# A helical minibinder against a Nicotiana SKP1-like protein

The target, an SKP1-like protein from Nicotiana: MAEAASSTTEKKFLTLKSSHGDEFELEESIAIQSVIIKNMVEDGCSSSVIPLSNVDTETLIKIIDYLKMHSSTSSNEEEIENFDKEFVSIGFKTIFKILEAANFLDINNLLEMCAEAVANRIKNKTPEAV

The starting binder, a 93-residue minibinder: SLLEELIKLLEELAENPDYDEDMLQLLTFLYVASKYNKKIRKIYKKFVEKYEISESEFKIIRRIAEHLAKEDEEEILESAIELVRKIIRKRRQ

The predicted pose of the binder on its target:
């Protein structure tokens, strides 16, 4: 009885390939948070493998984690806020690579979050603790 | 003034330092400060050329700087001065 109502939506997947050749499968619905990927899908020009020659494996993993968290309808605002705080608690070089990848992929929410985090980090002159 | 102090410190930054995290942060401050002063803008452009900053890196620096530019000019200059002093001290060690 519940059976017939559950499977009308077909999930489509894409494969993202890092600059190191590592491949990651990602649901299309998650991947289209990137405007670049969304345009490829809408134009019907995308292959099942999308090479990202300027995004290394470590950076791509972090971006995929971000996209999954921010596409989830089951995550509440507190879970997302905690994820975002942890996400930007990384080294300056690593976050800059993420900024470059987010700019290339046109993931504006990620770009703005990381840019603001970097700006806050470098302008902070928090007095030293006693 | 803070502008004059920053310019003096930038000129004391003899020999270009290595392109590292501190230098990247400094370039971000200098992007903002270059809007306040023509001499700082010349120094900033020389660093961008010297380090061969790519177009994508430049766009990222600009995007970060746009968040910084929401701050008071005095705070921006004080932070940049502190950072240049840090870089100068690292070279003396």
């Amino acid at each position: 009885m519940a059976e017939a109502a559950s499977s009308t939506t077909e999930k489509k997947f894409l494969t993202l390939k890092s600059s190191h050749g590592d491949e990651f499968e990602l649901e299309e619905s998650i991947a289209i948070q990137s405007v670049i990927i969304k345009n490829m899908v809408e134009d019907g020009c995308s292959s099942s493998v999308i090479p990202l020659s300027n995004v290394d494996t470590e950076t791509l993993i972090k971006i995929i984690d971000y996209l999954k968290m921010h596409s989830s309808t089951s995550s509440n605002e507190e879970e997302i806020e905690n994820f975002d705080k942890e996400f930007v608690s990384i080294g300056f070089k690593t976050i800059f690579k993420i900024l470059e990848a987010a700019n290339f992929l046109d993931i504006n929410n990620l770009l703005e979050m990381c840019a603001e985090a970097v700006a806050n980090r470098i302008k902070n002159k928090t007095p030293e603790a006693v | 003034s803070l502008l004059e102090e920053l310019i003096k410190l930038l000129e004391e930054l003899a020999e270009n330092p290595d392109y590292d995290e501190d230098m990247l942060q400094l370039l971000t401050f200098l992007y903002v400060a270059s809007k306040y002063n023509k001499k700082i803008r010349k120094i900033y452009k020389k660093f961008v050329e010297k380090y061969e900053i790519s177009e994508s890196e430049f766009k990222i620096i600009r995007r970060i700087a746009e968040h910084l530019a929401k701050e008071d000019e005095e705070e921006i200059l004080e932070s940049a001065i502190e950072l240049v002093r840090k870089i100068i001290r690292k070279r003396r060690q």

The site was a helical surface with a hydrophobic stretch formed by the target's F92, F96, L99, L111, A115, V118, A119 and I122. Around it lay polar residues, including E100, N103, E112 and K123. The binder met this surface with helix 2, helix 4 and the loop after helix 4. Every complex here was modeled, so structures and binding outcomes alike are predictions, not measurements.

Each candidate was made from the best design so far, its parent, and compared with it. All edits were in the binder, and residues discussed from position 90 upward belong to the target.

## Around the rim of the site

We begin with D22->E in helix 2, where the aspartate had no lasting contact with the target. Carrying this edit, the binder was predicted to be weaker than the parent. The glutamate found no partner either, and nearby L24 lost its contact with the target's F92. A small shift in the helix may have been responsible, but the contacts gave no firm explanation.

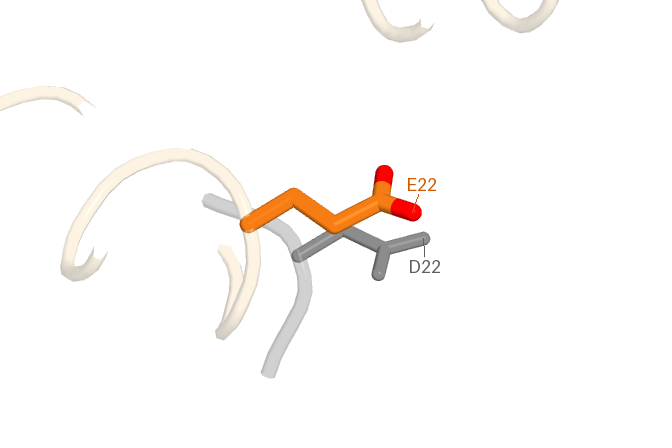
D22->E, with the old side chain gray and the new one orange; target residues, blue in these close-ups, are too distant to appear here. Dashes in these pictures mark polar contacts in a single prediction; the text follows the consensus of the predictions, so the two can differ.

The next candidate paired L68->I with E71->F in the loop. L68 had rested against the target's A119, I122 and K123, and E71 had formed a salt bridge with K123. Predicted affinity following these edits turned out essentially unchanged. I68 reached only A119, while F71 lay against A119 and K123. The new ring may have made up for the lost packing, or the salt bridge may have been worth little. The parent stayed.

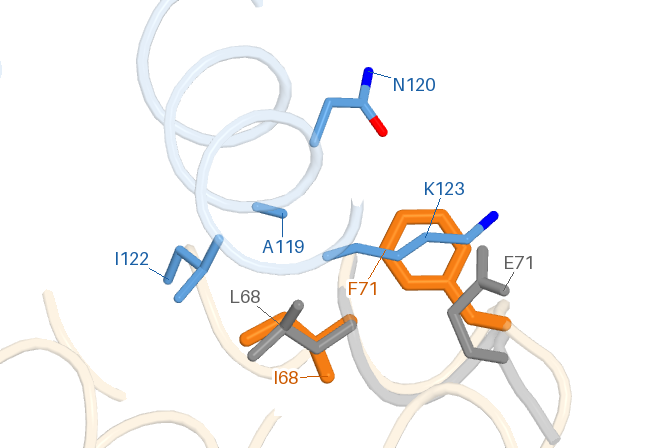
L68->I and E71->F beside the target's A119, N120, I122 and K123.

R63->W came together with E82->D. From helix 4, R63 had packed against the target's L111 and E112 and formed a salt bridge with the latter, while E82 in helix 5 only grazed K125. The computed consequence for complex formation was a large loss. The model could not place this binder reliably, leaving no new contacts to interpret. Trading a charged partner of E112 for a bulky ring was the likelier cause, although neither edit was tried alone.

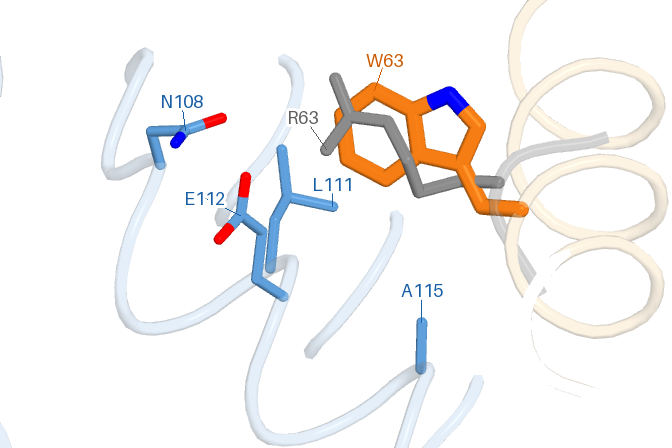
R63->W with the target's N108, L111, E112 and A115.

## Helix 2 and the loop on the hydrophobic surface

E21->R and L24->D changed the part of helix 2 facing the target's phenylalanines. E21 had touched F92, and L24 both F92 and F96. With these edits in place, the binder was predicted to fall far short of the parent. Neither new side chain kept a persistent hold on the target. Aspartate is short and charged, and probably made a poor cover for aromatic rings, though the arginine may have shared the blame.

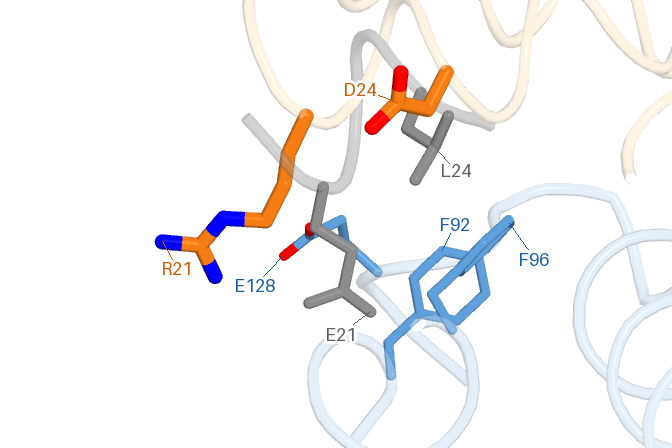
E21->R and L24->D with the target's F92, F96 and E128.

Further along the helix came Q25->M and F29->I. Q25 had lain against the target's F92 and I122, and F29 against I122. The predicted change in binding was an increase, and this candidate became the parent. M25 and I29 kept the same partners, which pointed to a better quality of fit. Methionine offers a flexible, nonpolar chain where glutamine had held a polar amide against hydrophobic residues, and isoleucine may have sat more comfortably than the larger ring. The two edits' shares could not be separated.

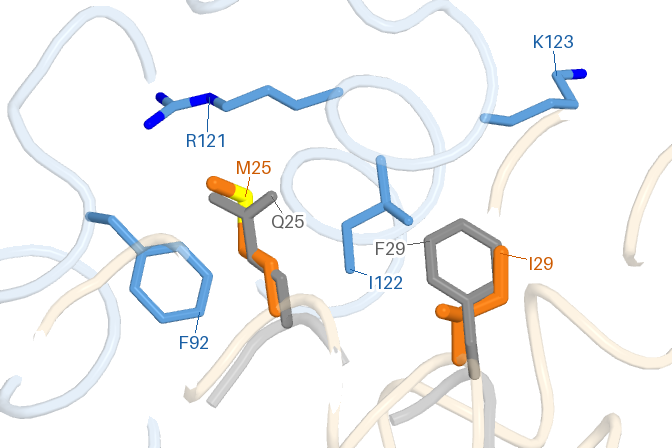
Q25->M and F29->I near the target's F92, R121, I122 and K123.

Then came L68->F on its own. In the new parent, the leucine touched the target's A119 and I122. Once the binder underwent this edit, its complex was predicted to form more readily, so F68 was carried forward. The ring reached K123 as well, and the binder's H67 gained a backbone hydrogen bond with that lysine. Elsewhere, I64 lost touch with L99, and E66 came near the like-charged E112. The broader side chain probably covered the surface around the small A119 more fully and settled the loop.

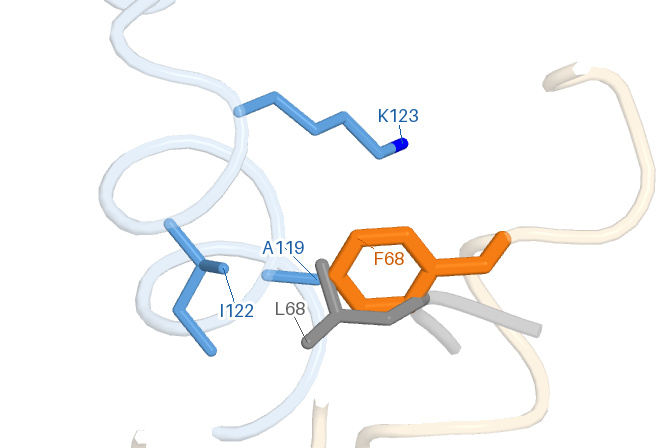
L68->F against the target's A119, I122 and K123.

E21->Y replaced a glutamate that now lay along the target's K93 and F96. Carrying the tyrosine, the binder was probably no different from the parent in predicted strength, and the edit was not kept. Y21 retained both partners and added K97, while in the loop D72 took over the K123 salt bridge from E71. Extra contact at this edge of the site apparently brought little.

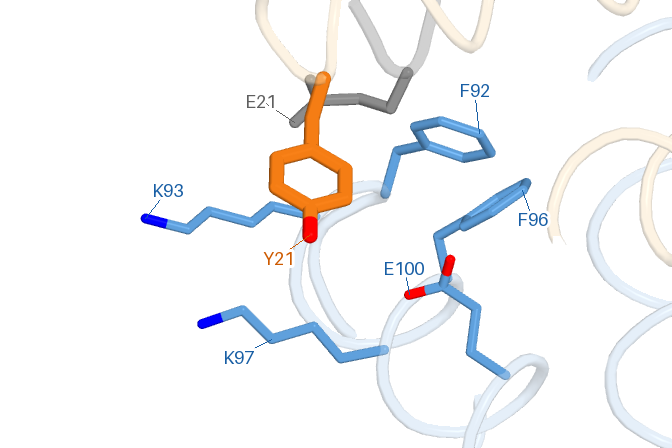
E21->Y with the target's F92, K93, F96, K97 and E100.

## The loop and its neighbors

F68->I was combined with S79->L. F68 had spanned the target's A119, I122 and K123, while S79 in helix 5 only brushed the last two. Modeled affinity following these edits turned out lower. I68 no longer reached K123, although L79 now did. The result fitted a preference for a broad ring at position 68, with the caveat that L79 could also have hurt.

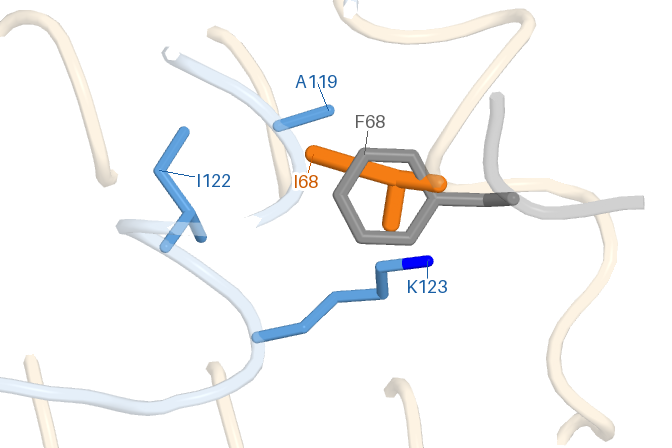
F68->I beside the target's A119, I122 and K123.

E66->K and E71->Q removed two acidic side chains. E66 had sat close to the target's acidic E112, and E71 had paired with K123. For complex formation, the prediction showed no real difference, and the parent stayed. Neither new residue held on to the target. Elsewhere, S56 hydrogen-bonded to E100, S79 did so to the backbone of I122, and I64 regained L99. Gains and losses may have canceled, or both charges may have mattered little.

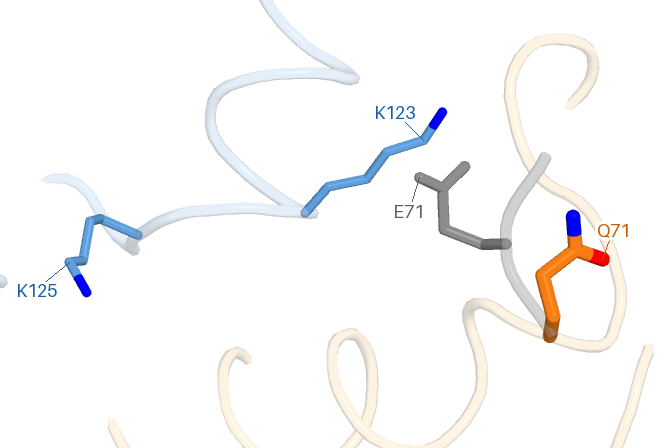
E71->Q near the target's K123 and K125.

E71->D shortened that same partner of the target's K123. With aspartate in place, the binder appeared to match the parent in the model, and the edit was set aside. D71 preserved both the packing and the salt bridge, plausibly because a flexible lysine can adjust to a shorter acid.

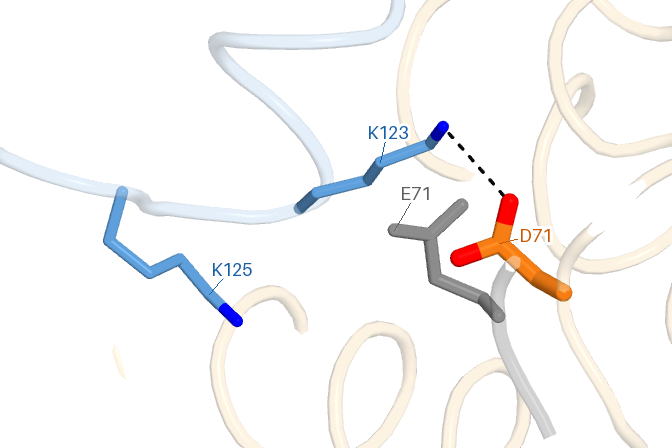
E71->D near the target's K123 and K125.

## Flanking the target's I122

M25->W was tried with E71->Q. M25 had nestled among the target's F92, V118 and I122, while E71 was paired with K123. The computed change in binding was a large decrease. W25 touched the same residues as the methionine, and Q71 touched K123 without a salt bridge. Since Q71 had been tolerated in an earlier pair, suspicion fell on the tryptophan, whose rigid rings may have been too bulky for this spot.

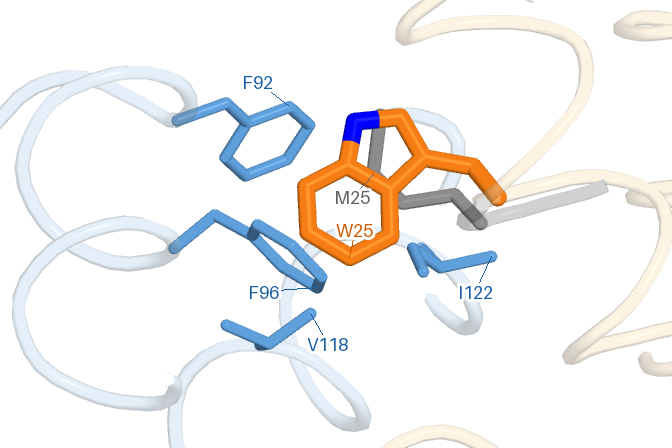
M25->W among the target's F92, F96, V118 and I122.

Another candidate joined E71->R to S79->P, replacing the acid paired with the target's K123 and the serine that skimmed I122 and K123. With these edits made, the complex was expected to form less readily. R71 made no lasting contact, and D72 picked up the salt bridge. P79 packed against I122 and K125, and I60 touched N103. Proline may have disturbed helix 5, or arginine may have been unwelcome near the lysine; the pair could not tell us which.

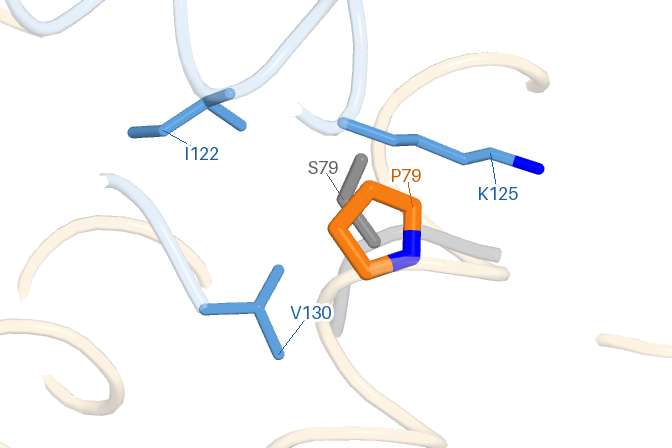
S79->P with the target's I122, K125 and V130, the old binder laid onto the new pose.

## Across from the target's E100 and E112

E66->R reversed the charge that sat near the target's E112. Carrying it, the binder was predicted to be about as strong as the parent, which stayed. R66 did form a salt bridge with E112. That glutamate already had R63 and H67 as partners, so another, probably exposed to water, may have had little to add.

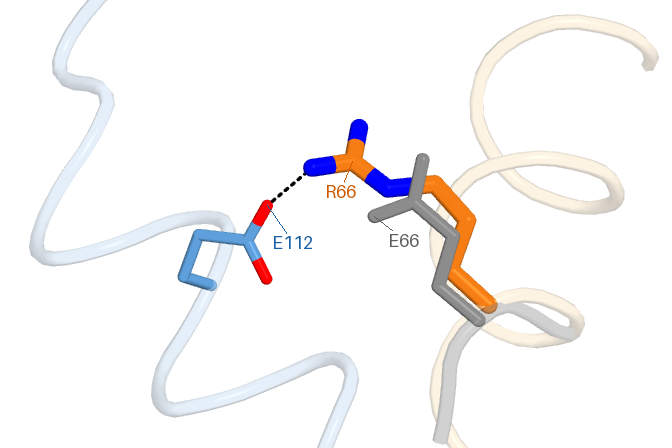
E66->R beside the target's E112.

D18->E came with L24->R. D18, in a loop, had no regular partner on the target, and L24 rested on F96. Predicted affinity following these edits turned out higher, making this the new parent. E18 still had no partner, but R24 kept the F96 contact and added a salt bridge with E100. In helix 4, S56 gained a backbone hydrogen bond with N103, and I60 packed against it. Arginine can lay its long chain on a ring while reaching an acid beyond, which the aspartate tried earlier could not do. That made R24 the likelier contributor, though it was not tested alone.

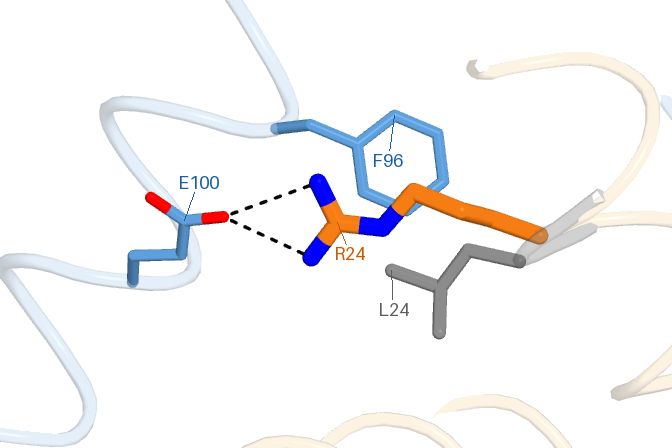
L24->R with the target's F96 and E100.

## Along helices 2 and 4

E21->I and T28->F made helix 2 more hydrophobic. E21 had touched the target's F92, K93 and F96, and T28 had touched I122. The modeled effect on complex formation was a large loss. I21 kept the phenylalanines but lost K93, and F28 met F96 instead of I122. Contacts also shifted further along the binder, where E71 let go of K123, D72 touched it, E78 paired with K125 and S79 hydrogen-bonded to the backbone of I122. A large ring at position 28 may have forced a poorer fit, though I21 could have contributed.

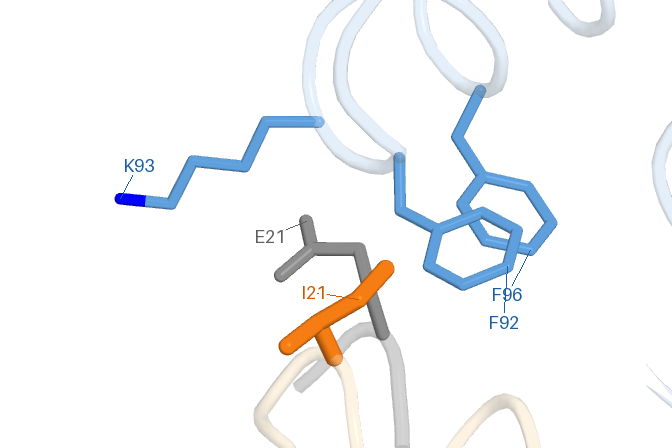
E21->I with the target's F92, K93 and F96.

K59->R and H67->F both lay in helix 4. K59 had rested on the target's N103. H67 had packed against A115 and E116, with a hydrogen bond to E112 and a backbone one to K123. With both edits in place, the binder appeared in the model to equal the parent, and neither was kept. R59 only grazed N103. F67 gave up the bond to E112, kept the other contacts and added A119, while E66 no longer sat close to E112. Added packing may have offset the lost hydrogen bond.

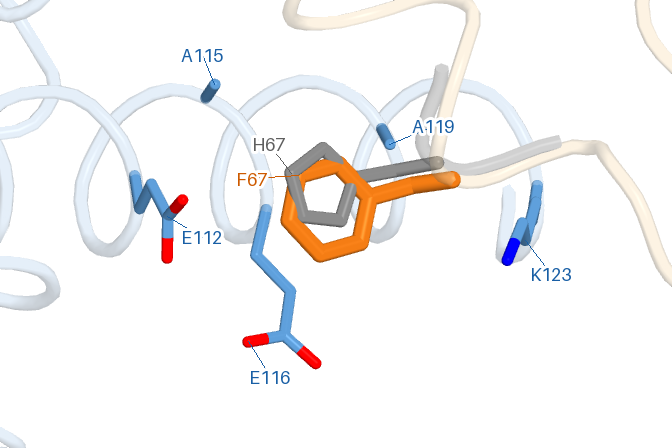
H67->F with the target's E112, A115, E116, A119 and K123.

E21->R returned, this time with I60->R. E21 had lain against the target's F92, K93 and F96, and I60 against L99, E100 and N103. The predicted change in binding was a steep decrease, and no trustworthy arrangement of the complex emerged. Arginine at 60 may have forced a charge against L99, and at 21 it may have been repelled by K93. Both candidates containing R21 fared very poorly, but each had a second suspect edit.

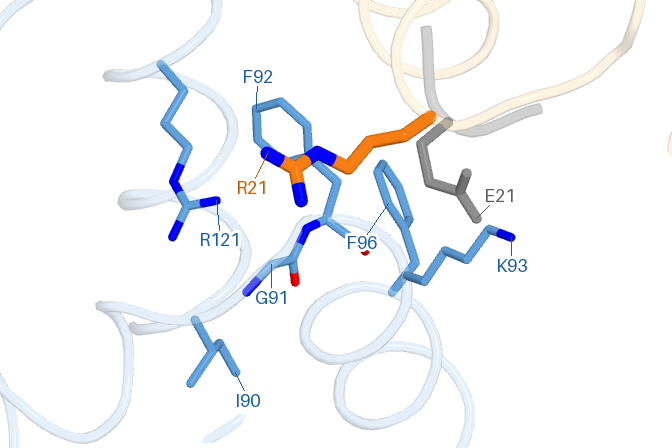
E21->R with the target's F92, K93, F96 and nearby residues, the variant laid onto the earlier design's pose.

## The interface as a whole

The best design overall carried D18->E, L24->R, Q25->M, F29->I and L68->F. It was predicted to bind far better than the starting binder, with a confidently modeled interface.

Its sequence: SLLEELIKLLEELAENPEYDEDMRMLLTILYVASKYNKKIRKIYKKFVEKYEISESEFKIIRRIAEHFAKEDEEEILESAIELVRKIIRKRRQ

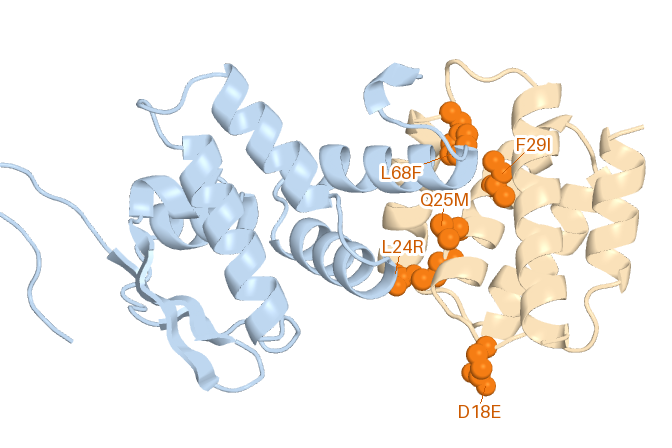
The final complex, with the target pale blue, the binder pale orange and the side chains that differ from the start as orange spheres.

For this target, the predictions favored well-fitted nonpolar side chains over the hydrophobic stretch. That meant a flexible methionine at binder position 25 among the target's F92, F96, V118 and I122, with a small threonine at 28 and isoleucine at 29 against I122. The clearest single gain came from phenylalanine at 68, across A119, I122 and K123. In helix 4, I60 covered L99, and I64, never varied, covered A115, V118 and A119.

Where the hydrophobic surface met an acid, the favored design used arginine to pack and pair at once: R24 with the target's F96 and E100, and R63 with L111 and E112. Salt bridges from binder positions 66 and 71 seemed to matter little, and there was room for tyrosine at 21 or phenylalanine at 67 without a predicted gain.

The predictions argued against bulky rings at 25, 28 and 63, aspartate at 24, arginine at 21 or 60, and proline at 79, although each warning came from paired edits. Even the mild D22->E, away from the target, was disfavored, so a position without contacts was not necessarily free to change.